Substitutions in a minibinder against PstB 3

The target is part of phosphate import ATP-binding protein PstB 3, an ATP-binding subunit of an ABC transporter. Its site is a largely hydrophobic stretch of β-strands with adjoining loops and helices, which a 64-residue minibinder meets with one strand and two helices.

Target: MELRKHVGMVFQKPNPFPMSIYENIAYGPRIHGVTNKKVLDQIVEGSLKAVALWDEVKDRLNKSALALSGGQQQRLCIARTIAIEPEVILMDEPTSALDPISTLKIEELMDTLRENYTVIIVTHNMQQAARISDYTAFFFNGEIIEF

Starting binder: MIELFFDKDFDGPVIHYSIIRKRKLSKEALFLIAEFLKNYRKTGDEKLKEEFQEKFLEIFYKEQ

All structures and outcomes here come from a computer model, and none has been tested experimentally. Each step makes substitutions in the template, the best binder so far, and is judged against it.

1. A34V/Y40R is predicted to be neutral, so the starting binder remains the template. In the binder's first helix, Val34 lies against target Phe139 as alanine did, and Arg40 takes the tyrosine's place against target Phe11. Arginine's long aliphatic stem may stand in for the ring.

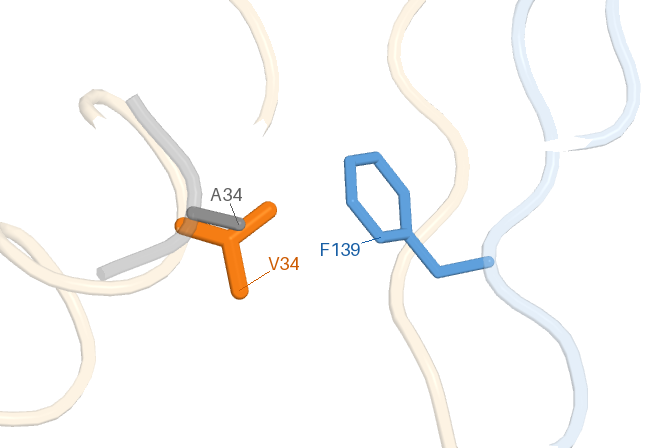
A34V beside target Phe139, with the old side chain in gray, the new one in orange and the target in blue. Dashes in these pictures mark polar contacts in a single prediction; the text goes by what most predictions agree on, which may be fewer bonds.

2. L37V is predicted to improve binding and becomes the template. This first-helix residue meets target Asp92 and Val122 both before and after the change. The shorter side chain may fit more easily beside the sheet, although the contacts alone do not explain the gain.

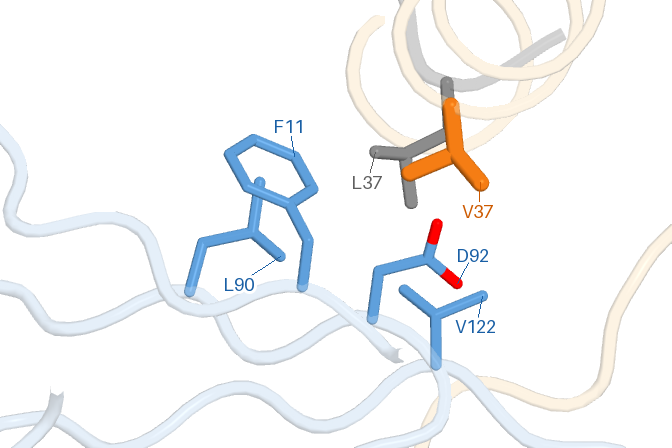
L37V with target Phe11, Leu90, Asp92 and Val122.

3. L30Y/F36L ranks lower and is dropped. Both positions are in the first helix. Tyr30 keeps the leucine's contacts with target Ala137 and Ile144 but loses Glu146. Phe36 covered target Met9, Phe11 and Leu90, whereas Leu36 only grazes Met9 and Leu90. Poorer coverage of this hydrophobic patch is a plausible cause, but either substitution could contribute.

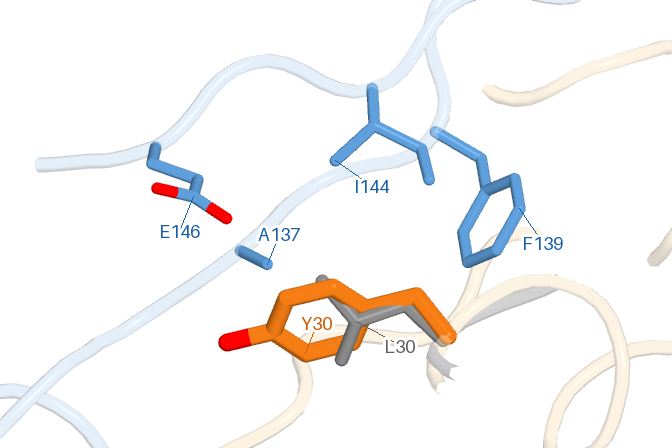
L30Y with target Ala137, Phe139, Ile144 and Glu146.

4. F10Y leaves the ranking essentially unchanged and is not retained. In the loop before the binder's strand, Tyr10 rests against target Phe139, which the phenylalanine only brushed. Binder His16 also gains a hydrogen bond to the backbone of target Gln128, yet these additions bring no clear advantage.

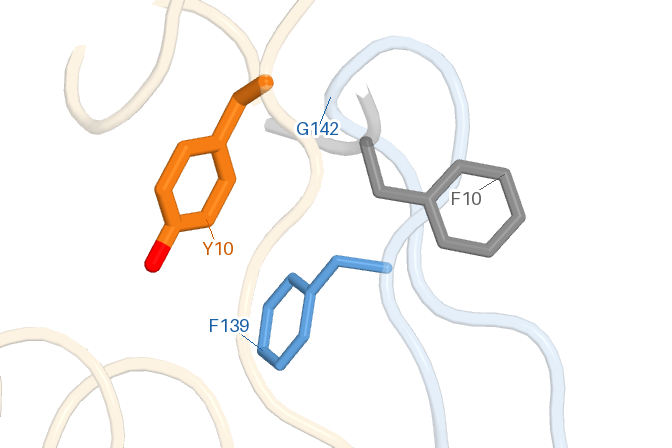
F10Y near target Phe139 and Gly142, with the old binder superimposed on the new pose.

5. P13V/H16A is expected to help, and joins L37V in the template. Both lie in the binder's strand. Pro13 touched target Val122 and Phe139; Val13 gives up Val122 but forms a backbone hydrogen bond with Phe139, as does neighboring binder Gly12. Unlike proline, valine has an amide hydrogen to donate and favors β-structure, which probably extends the strand pairing. Ala16 keeps its backbone bond to target Ile121 and its contact with Ala129, but sheds the histidine's other interactions, including those with Gln128, Ile132, Ser133 and Thr136. The benefit cannot be assigned to either substitution alone.

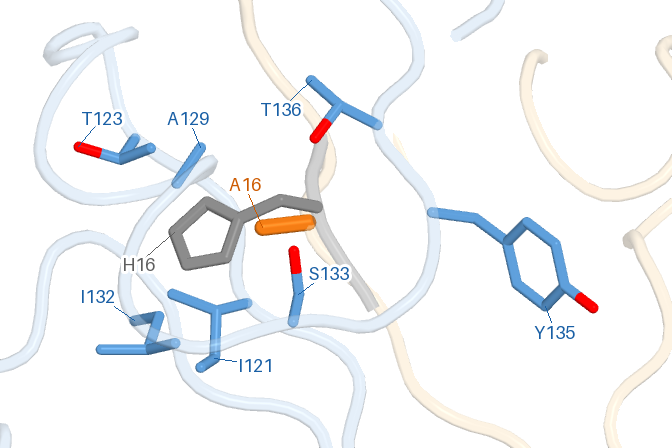
H16A with target Ile121, Thr123, Ala129, Ile132, Ser133, Tyr135 and Thr136.

6. D7G/F36Q is predicted to impair binding severely and is discarded. Binder Asp7, in a loop, lay against target Asn141 and Gly142, while glycine makes no lasting contact. Gln36 scarcely reaches target Met9 and Leu90, and binder Phe52 loses Met9 as well. A polar amide seems ill suited to this patch, though a more flexible loop may share the blame.

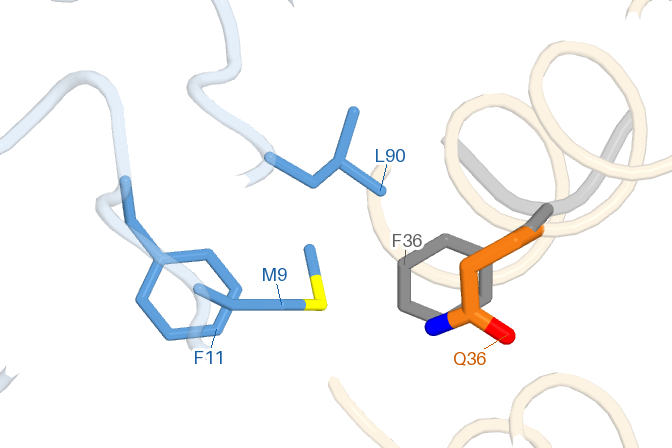
F36Q with target Met9, Phe11 and Leu90.

7. R23W is expected to hurt, and the template keeps arginine. Either side chain at this loop position makes only glancing contact with target Tyr135. The large ring finds no new surface to cover, but the contacts give no clear reason for the decline.

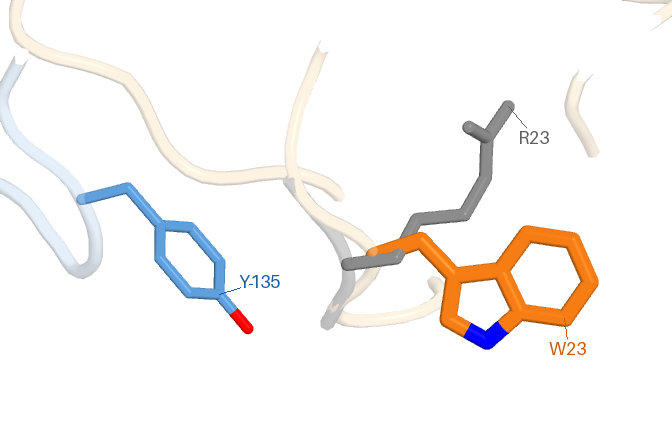
R23W near target Tyr135.

8. F36R ranks far lower and is rejected. Arginine loses target Leu90 and hardly meets Met9, while binder Lys49 loses target Phe11. This substitution isolates position 36. Together with steps 3 and 6, it suggests that the patch needs a broad hydrophobic side chain, which a flexible, charged one cannot replace.

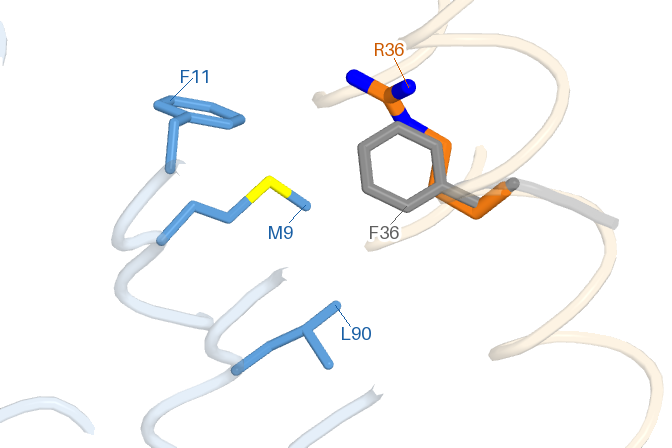
F36R with target Met9, Phe11 and Leu90.

9. F56Y makes the design less likely to bind, by the model, and is dropped. In the second helix, tyrosine still contacts target Val88 and Ile120, but binder Leu57 loses target His6 and binder Phe60 loses target Thr118. New hydrogen bonds elsewhere do not compensate. The hydroxyl may be awkward to accommodate against nonpolar neighbors.

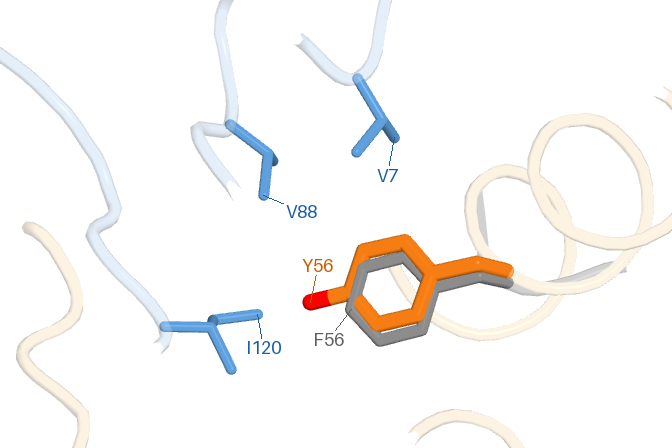
F56Y with target Val7, Val88 and Ile120.

10. A16M/Q53L is predicted to be deleterious, leaving the template as it was. Met16 reaches beyond target Ala129 to Ile121, Gln128, Ile132 and Ser133, much as histidine once did. In the second helix, Leu53 stays against target Val7 and trades His6 for Met9, but cannot make the glutamine's hydrogen bond to the Val7 backbone. Crowding at position 16 or the lost bond could be responsible.

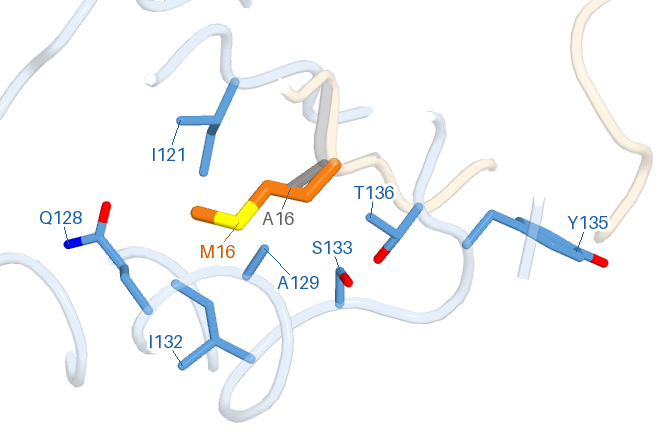
A16M with target Ile121, Gln128, Ala129, Ile132, Ser133, Tyr135 and Thr136.

11. Y17L ranks lower and is not kept. Binder Tyr17 lay against target Ile120 and Tyr135, pairing its backbone with Asp134 and Tyr135. Leu17 instead pairs with target Val119 and faces Ile121, Ile132 and Ser133, while binder Val13 switches its backbone partner from target Phe139 to Thr123. The strand appears to slip by a residue, suggesting that the tyrosine helps set its register.

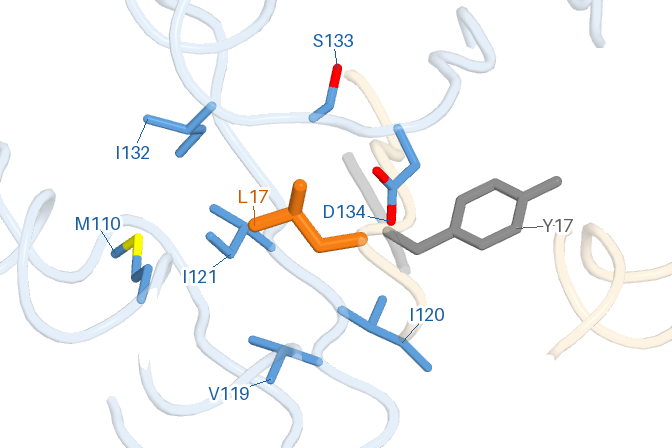
Y17L with target Met110, Val119, Ile120, Ile121, Ile132, Ser133 and Asp134.

12. R23Y/F60H is predicted to impair binding and is set aside. Tyr23, like arginine, only skims target Tyr135. Near the end of the second helix, His60 keeps target Val88 but loses the phenylalanine's contact with Thr118. A smaller, more polar ring may cover this surface less well, although step 7 shows that an aromatic residue at position 23 can be costly by itself.

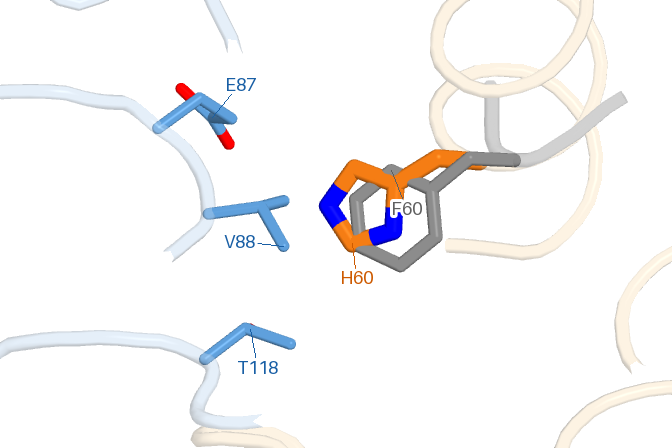
F60H with target Glu87, Val88 and Thr118.

13. V14I is predicted to be neutral, and valine stays. Isoleucine preserves the strand's backbone bond to target Thr123 and its contacts with His124, Met126 and Phe138, while also reaching Asn125. Both residues are β-branched and hydrophobic, which probably makes them interchangeable here.

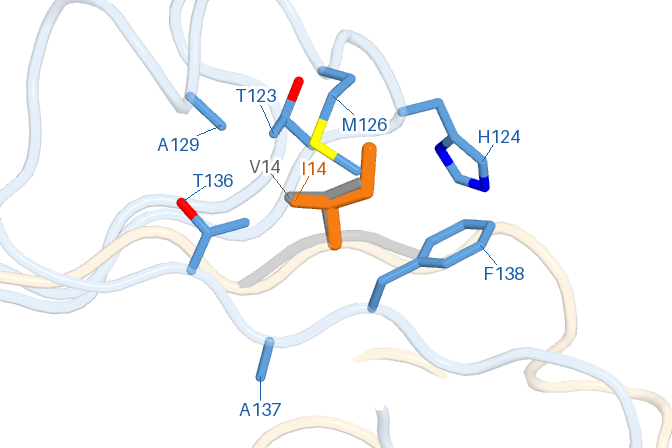
V14I with target Thr123, His124, Met126, Ala129, Thr136, Ala137 and Phe138.

14. V14Y/Q53L is expected to hurt and is not adopted. Tyr14 keeps the valine's contacts and extends to target Ala129 and Thr136. Leu53 remains against target His6 and Val7, again without the hydrogen bond, and binder Lys22 loses its salt bridge to target Asp134. Sharing Q53L with step 10 makes that substitution a suspect, but it is never tested alone.

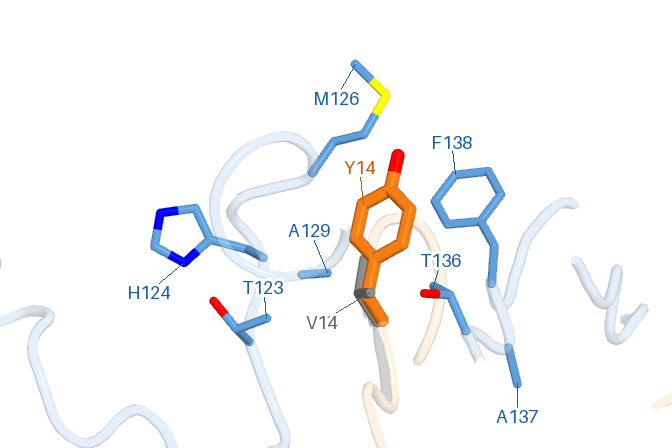
V14Y with target Thr123, His124, Met126, Ala129, Thr136, Ala137 and Phe138.

15. I15Y/K22M leaves the design much less likely to bind, by the model, and is discarded. Binder Ile15 paired with the backbone of target Ala137 and leaned against Phe139; Tyr15 pairs with Phe139 instead, and the binder shifts on the target. In the following loop, Met22 loses the lysine's salt bridge to target Asp134 and its backbone bond to Tyr135. Added bulk in the strand and loss of the charge could each unsettle the pose.

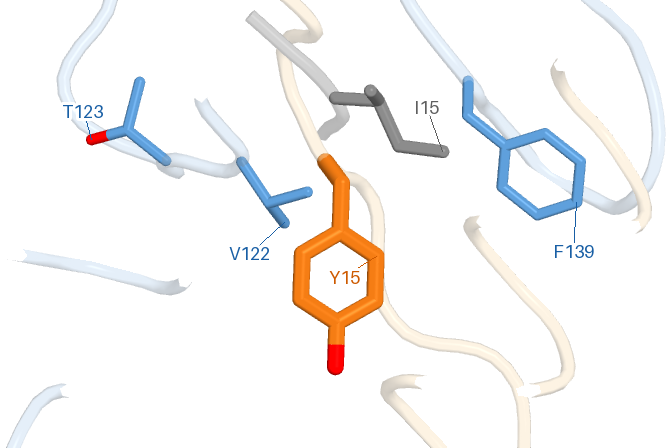
I15Y near target Val122, Thr123 and Phe139, with the old binder superimposed on the new pose.

16. A16P ranks lower, so alanine is retained. Proline touches target Thr123 in place of Ala129, and the backbone bond to Ile121 disappears. Binder Val13 and Val14 also lose contacts. Having no amide hydrogen, proline probably interrupts the pairing in mid-strand.

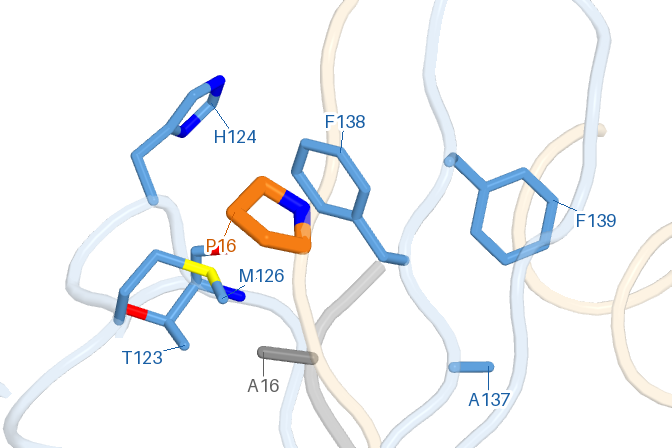
A16P near target Thr123, His124, Met126, Ala137, Phe138 and Phe139, with the old binder superimposed on the new pose.

17. I33F is predicted to be strongly deleterious and is rejected. From the first helix, isoleucine touched target Ile120, whereas phenylalanine also reaches Leu90, Ile121 and Val122. Binder Val14 loses target His124. The ring may be too large for the space between helix and sheet, so that the wider contact reflects crowding.

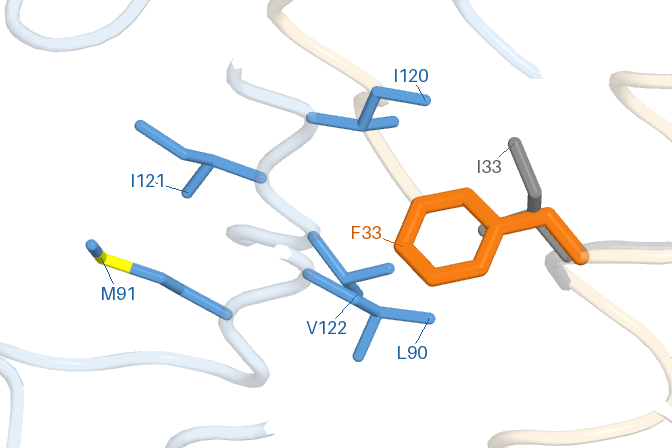
I33F with target Leu90, Met91, Ile120, Ile121 and Val122.

The best design is the template from step 5, carrying P13V/H16A/L37V. It ranks far above the starting binder, and its interface is predicted with confidence.

Final binder: MIELFFDKDFDGVVIAYSIIRKRKLSKEALFLIAEFVKNYRKTGDEKLKEEFQEKFLEIFYKEQ

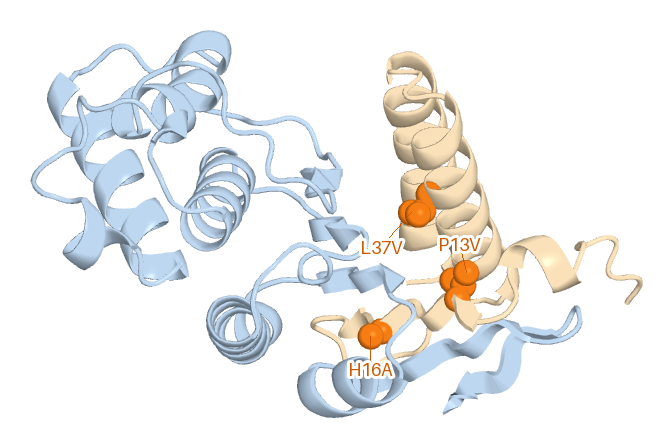
The final complex, with the target in pale blue, the binder in pale orange and the side chains that differ from the start as orange spheres.

The predictions favor a binder whose residues 12 to 18 form an unbroken strand, pairing with target Val119 to Thr123 on one side and Asp134 to Phe139 on the other. The favored strand has valine at 13, valine or isoleucine at 14, isoleucine at 15, alanine at 16 and tyrosine at 17, with no proline.

In the helices, the model prefers Phe36 over target Met9 and Leu90, Phe56 over Val88 and Ile120, and compact aliphatic residues at 33 and 37. The best design also keeps Phe60, the Gln53 hydrogen bond to target Val7 and the Lys22 salt bridge to target Asp134, though none is tested alone. Positions 10, 34 and 40 appear tolerant of the changes tried. The predictions argue against polar or charged residues at 36, a hydroxyl at 56, and aromatic rings at 23 or 33. On this target, they favor strand register and close fit over simply touching more surface.